A nanobody against a galectin-1-like protein

The starting design is a 123-residue nanobody that lays CDR2 and CDR3 against strands and loops near the target's N-terminus, with help from a residue at the far end of that chain. The target is galectin-1-like isoform X1 from Notamacropus eugenii, possibly one domain of it. Every structure and binding effect here is computed, and nothing has been measured.

Target sequence: MGDPVGLVLGADSGDSRAEIHLKGLSLQSGAHIKIKGFIRADAKMFKVNLGKDEFNIGMQFSPHFNYFNAQNTVVYNSKIEGLLSKEEKETNFPFEDLHTIEVDFGFEEKQFTVRMQNSYEFMFPNRLELQKIDFMSVYGDFYVRRVDFM

Starting nanobody: QVQLQESGGGLVQAGGSLRLSCAASGQISSTKAYGWFRQAPGKEREFVALIIVALGATYYADSVQGRFTISRDNAETTVYLQMNSLKPEDTAVYYCAAATPKVSVFEEDYDYWGQGTQVTVSS

Structure prediction before any mutation:
């Protein structure tokens, strides 16, 4: 097991950047990405994308607090050549505004795993059959403090 | 100890391009990230871009995203900042920096600094 590589983007008591785009990650099967961040007051949604590039997303993870007609629902999807695919929804919603959270994203050959603070784990298929993750983005009502790569 | 030497600064018209270089020498094996920072007259020094040594992954400040590219050469002894579509607000002294304790956007986490190179973008 190699040492984790962490990127510090914000102080625990301060705001972080509004959007994050990381490129050139080259994360192989078995890698984990842990994101620590703060959910803004009156949050509507935030989104984490993992994939090859901005047009080819293996997993889009999006908690919807109050966004369109979805309330307290986590929406998962993929994007293939710029086009969103079939949504999968999860009503287990362990997120509240004004809280710092950590989410652990696992990348495996056949699937992504999402492990939340309440020990809940969701599995989402690797529809694009990605062999590595090169790209991550985070945006919405979520201030990222730190990203760890393991 | 890590030594950093910037070069490539100069005067360029708006819309133009410059490539900054940063030669790294010394005990560079413990370096976790290289970054570029800049300081305009009368302003605090601000983060521009970083490259994570272990991953090769890059991260950019919002103000330069899509216009600037940080990279390293094959020998991994030179760090570059390719600056395209330059604007007058990019005028600053640009600093190369190396971090050994952790990868961060905050200047206080960078242990070693170059002398800086002036970039001036005329309107």
């Amino acid at each position: 097991m190699g040492d984790p590589v962490g990127l510090v983007l914000g102080a625990d008591s301060g705001d972080s950047r509004a959007e994050i785009h990381l490129k050139g990650l080259s994360l192989q099967s078995g890698a984990h990405i842990k994101i620590k961040g703060f959910i803004r007051a009156d949050a509507k949604m935030f989104k984490v994308n993992l994939g090859k590039d901005e047009f080819n997303i293996g997993m889009q993870f999006s908690p919807h607090f109050n966004y369109f007609n979805a309330q307290n629902t986590v929406v998962y999807n993929s994007k293939i050549e710029g086009l969103l695919s079939k949504e999968e929804k999860e009503t287990n919603f362990p997120f509240e505004d004004l809280h710092t959270i950590e989410v652990d994203f696992g990348f495996e050959e056949k699937q992504f795993t999402v492990r939340m603070q309440n020990s809940y784990e969701f599995m989402f298929p690797n529809r694009l059959e990605l062999q590595k993750i090169d790209f991550m983005s985070v945006y919405g009502d979520f201030y990222v403090r730190r990203v760890d790569f393991m | 100890q890590v030594q950093l030497q910037e070069s490539g600064g100069g005067l360029v018209q708006a819309g133009g391009s410059l490539r900054l270089s940063c030669a790294a020498s010394g005990q560079i094996s413990s370096t976790k990230a290289y970054g570029w920072f800049r300081q305009a007259p009368g302003k605090e020094r601000e983060f521009v871009a970083l490259i994570i040594v272990a991953l090769g992954a890059t991260y950019y400040a919002d103000s330069v995203q899509g216009r600037f590219t940080i990279s390293r050469d094959n020998a991994e002894t030179t760090v570059y900042l390719q600056m395209n579509s330059l604007k007058p607000e990019d005028t600053a002294v640009y600093y190369c920096a190396a971090a050994t304790p952790k990868v961060s956007v905050f200047e206080e986490d960078y242990d070693y600094w170059g002398q800086g190179t002036q970039v001036t973008v005329s309107s």

Numbering is sequential along each chain, with no antibody scheme. In CDR2, Leu50, Leu55 and Ala57 rest on target Leu7, Phe149 and Leu25 respectively, and Thr58 pairs its backbone with target Lys23. In CDR3, Val103 and Val105 make backbone hydrogen bonds with target Val8, while Phe106 covers target residues 8 to 10.

The first trial swaps tyrosine 59 to threonine in CDR2. The tyrosine lies against target Leu9, Arg17, Ile20 and Leu22 and hydrogen-bonds to Arg17. The swap is predicted to strengthen binding, and this becomes the current lead. Thr59 keeps the Leu22 contact and hydrogen-bonds to the backbone of target His21, so a short polar side chain may suit this spot better than a broad ring.

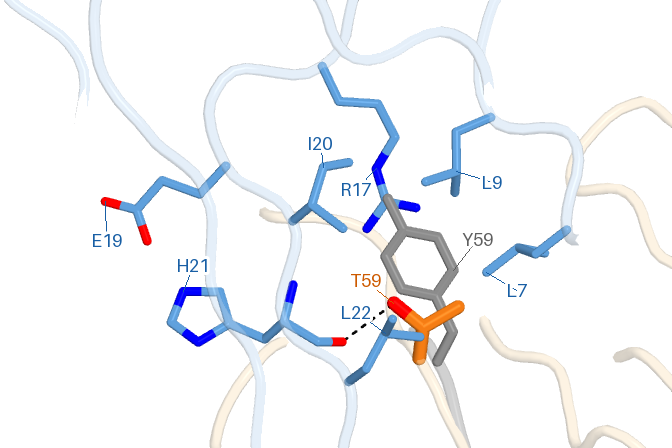
Tyrosine 59 to threonine near target Arg17, His21 and Leu22, with the old side chain gray, the new one orange and target residues blue. Here and below, any dashes link polar atoms that lie close in one sampled model; a bond that most other predictions lack is treated as absent in the text.

Next come alanine 99 to serine and proline 101 to threonine, at CDR3 positions with no lasting target contact. The predicted effect is positive, and both are carried forward. Neither new residue engages the target, so the contacts don't explain the gain.

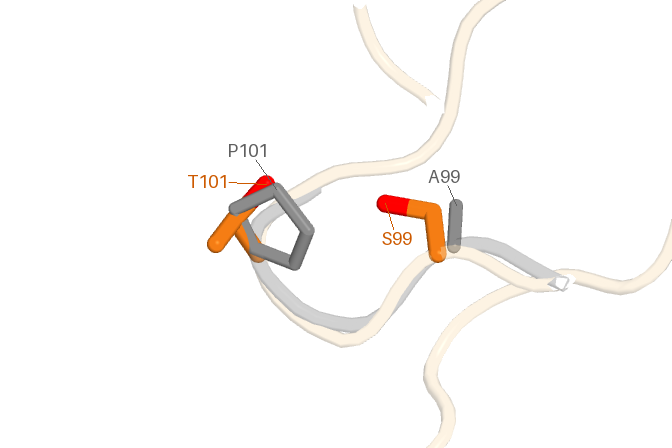
Alanine 99 to serine and proline 101 to threonine, with no target residue close enough to draw.

Leucine 50 to phenylalanine is paired with alanine 54 to isoleucine in CDR2. The leucine sits on target Leu7, and the alanine grazes Val5. The pair is expected to hurt badly and is dropped. No reliable bound arrangement emerges; either larger side chain might crowd the target.

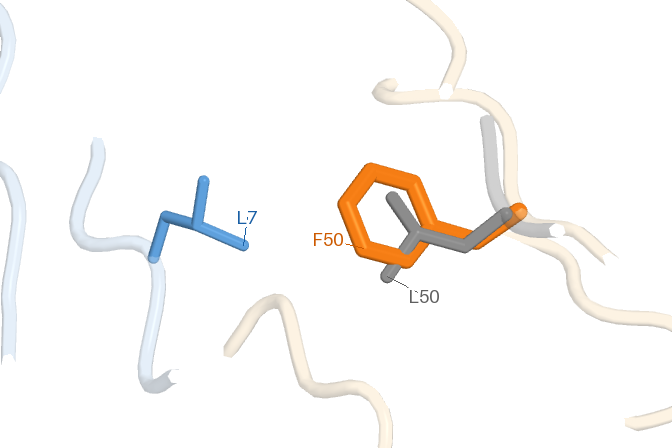
Leucine 50 to phenylalanine beside target Leu7.

Threonine 100 to valine changes a CDR3 residue that stays clear of the target. Predicted binding is essentially unchanged, so threonine stays. The similarly shaped valine makes no steady contact either.

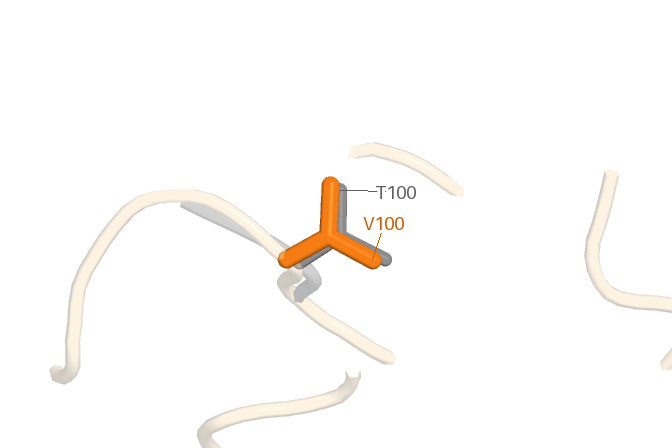
Threonine 100 to valine, with no target residue near enough to show.

The following trial combines serine 104 to asparagine with phenylalanine 106 to isoleucine. The serine only brushes target Leu7 and Val8, whereas the ring spreads over Val8, Leu9 and Gly10. Binding is predicted to weaken sharply, and neither is kept. The complex can't be modelled with confidence. Losing the flat ring is a plausible cause, though the asparagine could also matter.

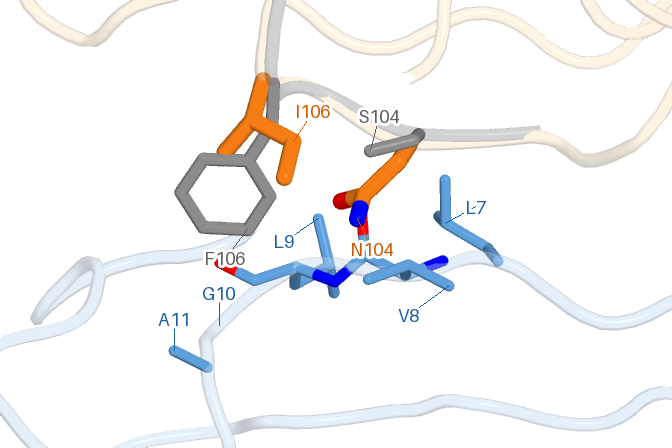
Phenylalanine 106 to isoleucine and serine 104 to asparagine by target Leu7 to Ala11, overlaid on the earlier pose.

Also in CDR3 are lysine 102 to glutamine and valine 103 to proline. In the current lead the lysine just reaches target Val8, and the valine sits on Leu7 while bonding to the Val8 backbone. These swaps are expected to help, and both join the lead. Gln102 settles onto Val8 and hydrogen-bonds to target Arg146. Pro103 keeps valine's contacts and adds Gly6, and binder Ile52 now meets Leu7. A neutral amide probably suits the arginine better than another positive charge, and proline may stiffen the loop, but their contributions can't be separated.

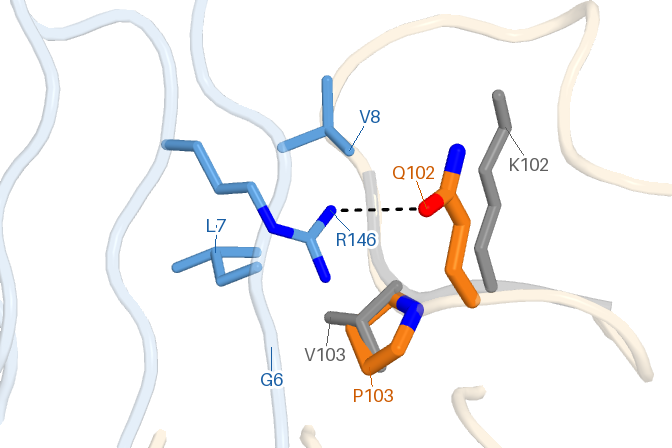
Valine 103 to proline and lysine 102 to glutamine with target Gly6, Leu7, Val8 and Arg146.

Proline 103 to tyrosine then replaces the ring lying on target Gly6 and Leu7. The predicted effect is strongly negative, and proline stays. The variant finds no convincing placement, perhaps because tyrosine is too bulky and frees the backbone.

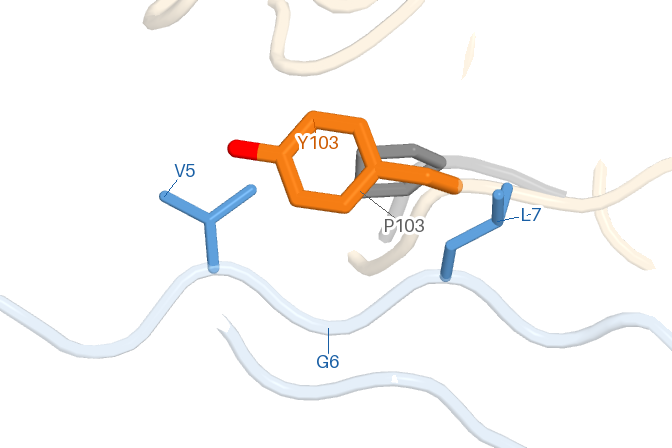
Proline 103 to tyrosine beside target Val5, Gly6 and Leu7.

Another trial takes proline 103 to asparagine and serine 104 to alanine, altering the same Gly6 and Leu7 contact and serine's light touch on target Leu7 and Val8. Predicted binding weakens greatly, so both are discarded. The bound position is again uncertain. Lost rigidity could be responsible, but so could the missing serine hydroxyl.

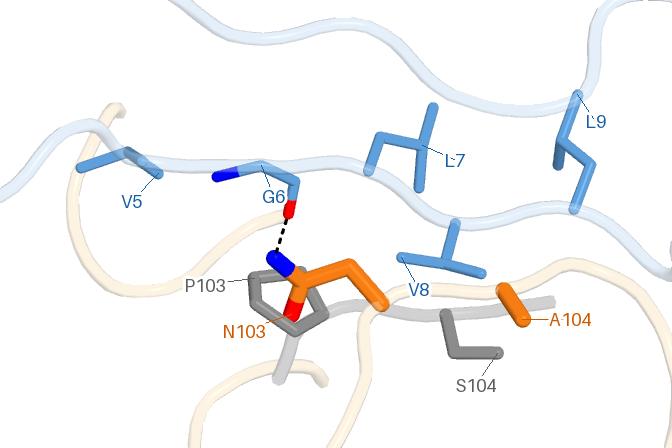
Proline 103 to asparagine and serine 104 to alanine along target Val5 to Leu9.

In CDR2, leucine 55 to glycine comes with threonine 58 to glycine. The leucine now nestles among target Met1, Val5 and Phe149, and the threonine pairs with the Lys23 backbone. This is expected to hurt considerably, and the lead stands. Gly58 retains the backbone bond, but Gly55 merely skims target Gly24. The vacated hydrophobic patch is a likely cost, and two glycines may also loosen the loop.

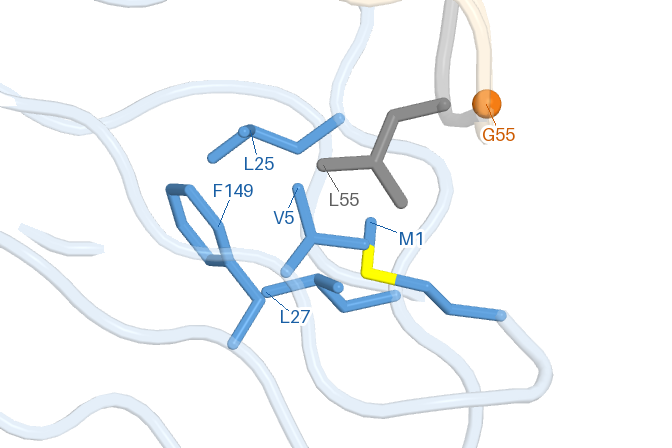
Leucine 55 to glycine among target Met1, Val5 and Phe149.

Glutamine 102 to tryptophan alters the residue touching target Val8 and bonding to Arg146. The predicted effect is negative, so glutamine remains. Tryptophan still lies on Val8 but lacks the hydrogen bond, which suggests that the amide's oxygen is worth more here than extra surface.

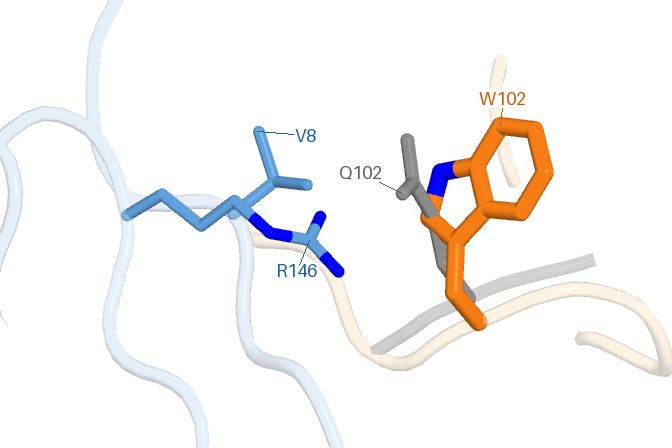
Glutamine 102 to tryptophan beside target Val8 and Arg146.

Alanine 54 to aspartate puts a charge where the binder grazes target Val5. It is expected to make little difference and isn't adopted. Aspartate touches Val5 just as lightly, and its charge presumably stays in solvent.

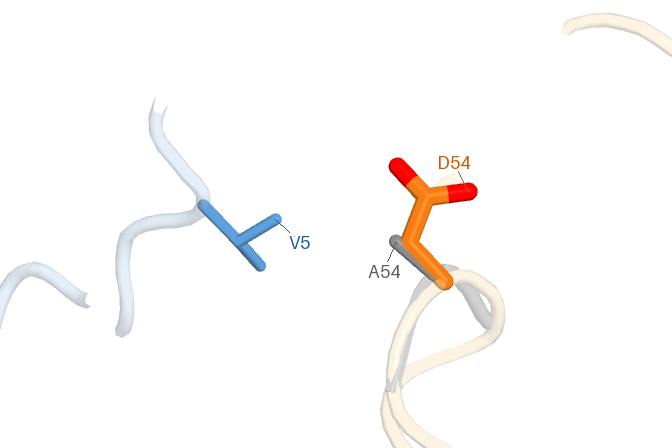
Alanine 54 to aspartate near target Val5.

Threonine 59 to tyrosine and proline 103 to valine restore two starting residues, replacing the contacts on target His21 and Leu22 and on Gly6 and Leu7. Together they are predicted to weaken binding substantially and are set aside. Tyr59 covers Leu9, Ile20 and Leu22 with no hydrogen bond, and Val103 holds Leu7 and Val8 but not Gly6. Elsewhere, Ile52 leaves target Leu7, Leu55 leaves Val5, and Gln102 loses its bond to Arg146. The threonine, the proline or both seem to help seat their neighbors.

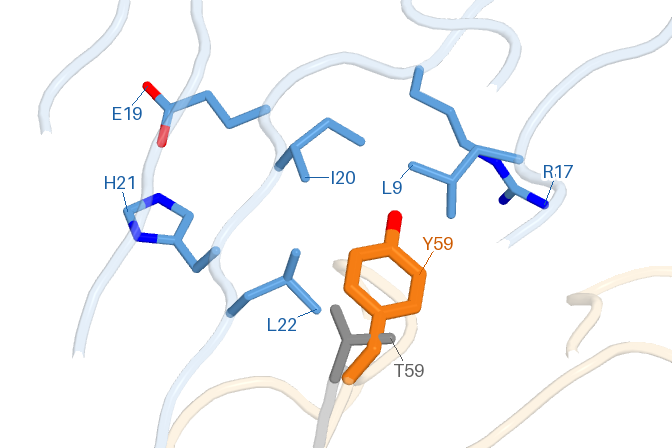
Threonine 59 to tyrosine near target Leu9, Ile20, His21 and Leu22.

Leucine 55 to valine shortens the side chain facing target Met1, Val5 and Phe149. This is expected to hurt, and leucine is retained. Valine makes only glancing contact with Val5, Gly24 and Leu25, so hydrophobic character without the reach appears insufficient.

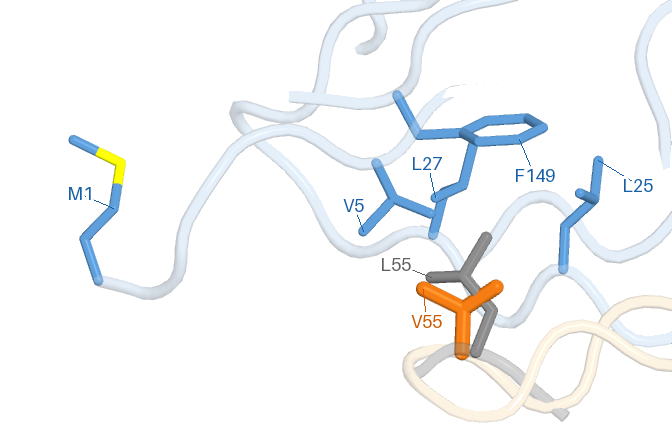
Leucine 55 to valine facing target Met1, Val5, Leu25 and Phe149.

Alanine 54 to valine and leucine 55 to tyrosine enlarge both the residue brushing target Val5 and the one in that same patch. The predicted effect is heavily negative, and neither goes forward. Both lie against Val5, and the tyrosine keeps Phe149 but misses Met1. The ring may fit less well than leucine, although the contacts hardly explain so large a drop.

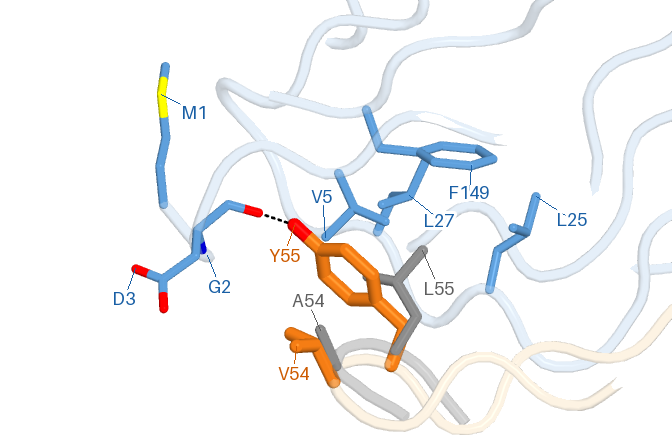
Leucine 55 to tyrosine and alanine 54 to valine near target Met1, Val5 and Phe149.

Glycine 56 to valine, at a CDR2 position skimming target Gly24, accompanies proline 103 to asparagine over Gly6 and Leu7. Binding is predicted to weaken, leaving the lead unchanged. Val56 only brushes Lys23 and Gly24. Asn103 keeps the Leu7 and Val8 contacts and bonds to the Gly6 backbone, yet binder Gln102 loses both Val8 and Arg146. This echoes the return to valine at 103 and hints that proline positions the glutamine, though both trials carry a second swap.

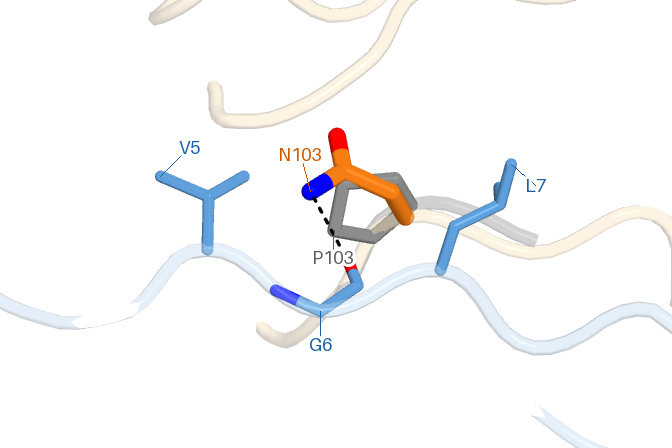
Proline 103 to asparagine beside target Val5, Gly6 and Leu7.

Alanine 54 to tyrosine and serine 104 to isoleucine add bulk at two light contacts, on target Val5 and on Leu7 and Val8. They are expected to hurt severely and are left out. No dependable complex is obtained, possibly because one or both positions lack room.

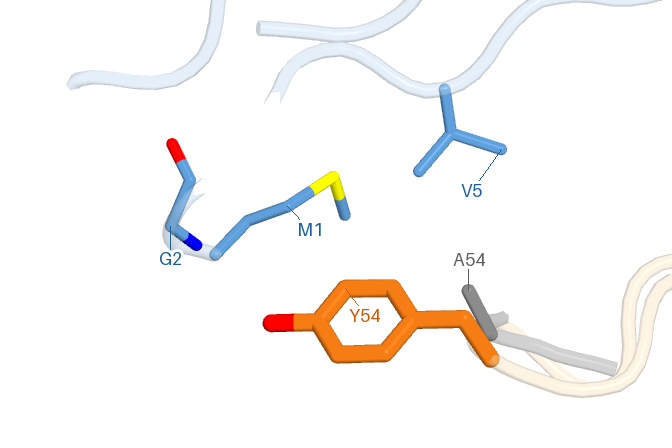
Alanine 54 to tyrosine near target Met1, Gly2 and Val5, overlaid on the earlier pose.

Isoleucine 52 to valine and alanine 57 to lysine change the CDR2 residues resting on target Leu7 and Leu25. A large negative effect is predicted, so the lead holds. The binder's placement becomes unreliable. Valine may fall short of Leu7, or the long, charged lysine may sit poorly against Leu25.

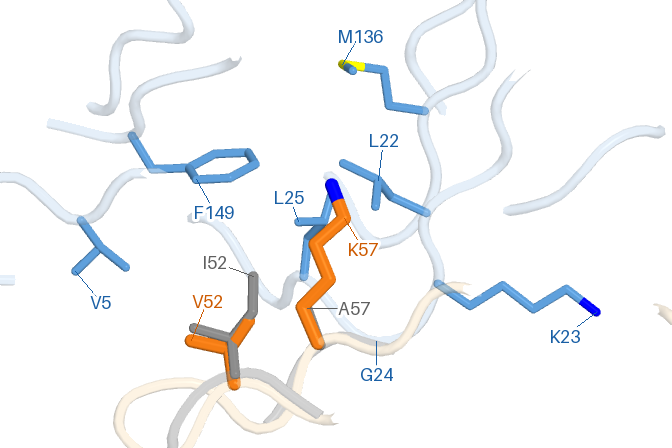
Alanine 57 to lysine and isoleucine 52 to valine near target Val5, Lys23 and Leu25, overlaid on the earlier pose.

Isoleucine 52 to asparagine, at the contact with target Leu7, is tried with aspartate 109 to serine, a CDR3 position with no steady partner on the target. The pair is predicted to weaken binding markedly and isn't kept. With no trustworthy structure, I'd suspect the polar amide against leucine, but the aspartate could be supporting its own loop.

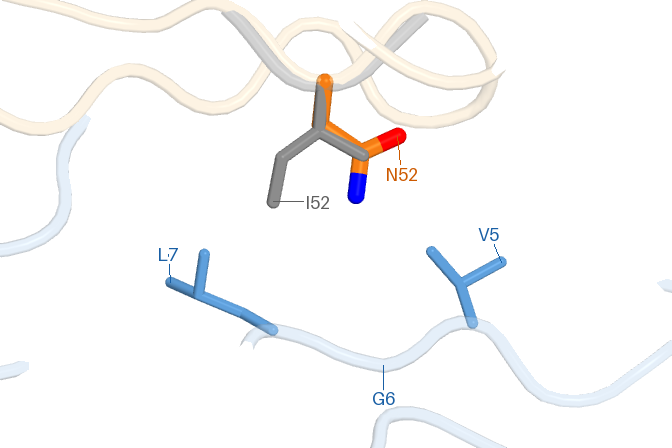
Isoleucine 52 to asparagine by target Val5, Gly6 and Leu7, overlaid on the earlier pose.

The best design overall is therefore the lead from the sixth trial, carrying Thr59, Ser99, Thr101, Gln102 and Pro103. Its interface is modelled with confidence, and it is predicted to bind much more strongly than the start.

Final nanobody: QVQLQESGGGLVQAGGSLRLSCAASGQISSTKAYGWFRQAPGKEREFVALIIVALGATTYADSVQGRFTISRDNAETTVYLQMNSLKPEDTAVYYCAASTTQPSVFEEDYDYWGQGTQVTVSS

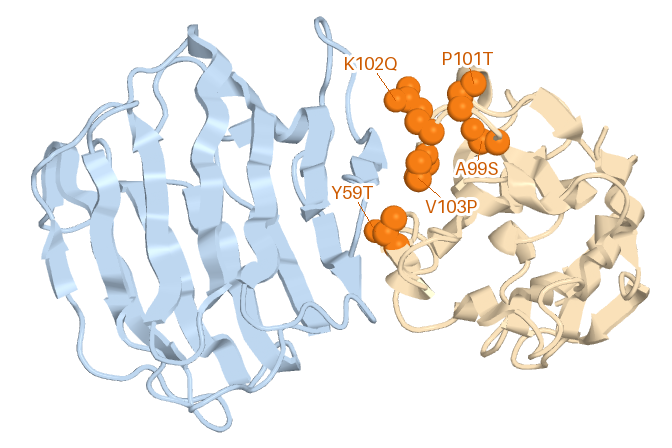
The final complex, with the target pale blue, the binder pale orange and side chains that differ from the start as orange spheres.

For this target, the predictions favor backbone pairing surrounded by closely fitted hydrophobic side chains. Binder residues 103 and 105 pair with target Val8, and 58 with Lys23. Target Leu7 is covered by Leu50, Ile52 and Pro103, Leu25 by the small Ala57, and the stretch from Val8 to Ala11 by the Phe106 ring, though of these only the proline was swapped alone. Position 55 does best with leucine's reach into target Met1, Val5 and Phe149. The favored polar contacts are neutral ones, from threonine at 59 to the target's His21 backbone and from glutamine at 102 to its Arg146.

The predictions argue against shortening Leu55, replacing Pro103 or putting a large aromatic at 59 or 102. Bulky hydrophobic residues at 54 and swaps at 104 also warrant caution, although they appear only in pairs. Aspartate at 54 and valine at 100 are tolerated, with no predicted gain.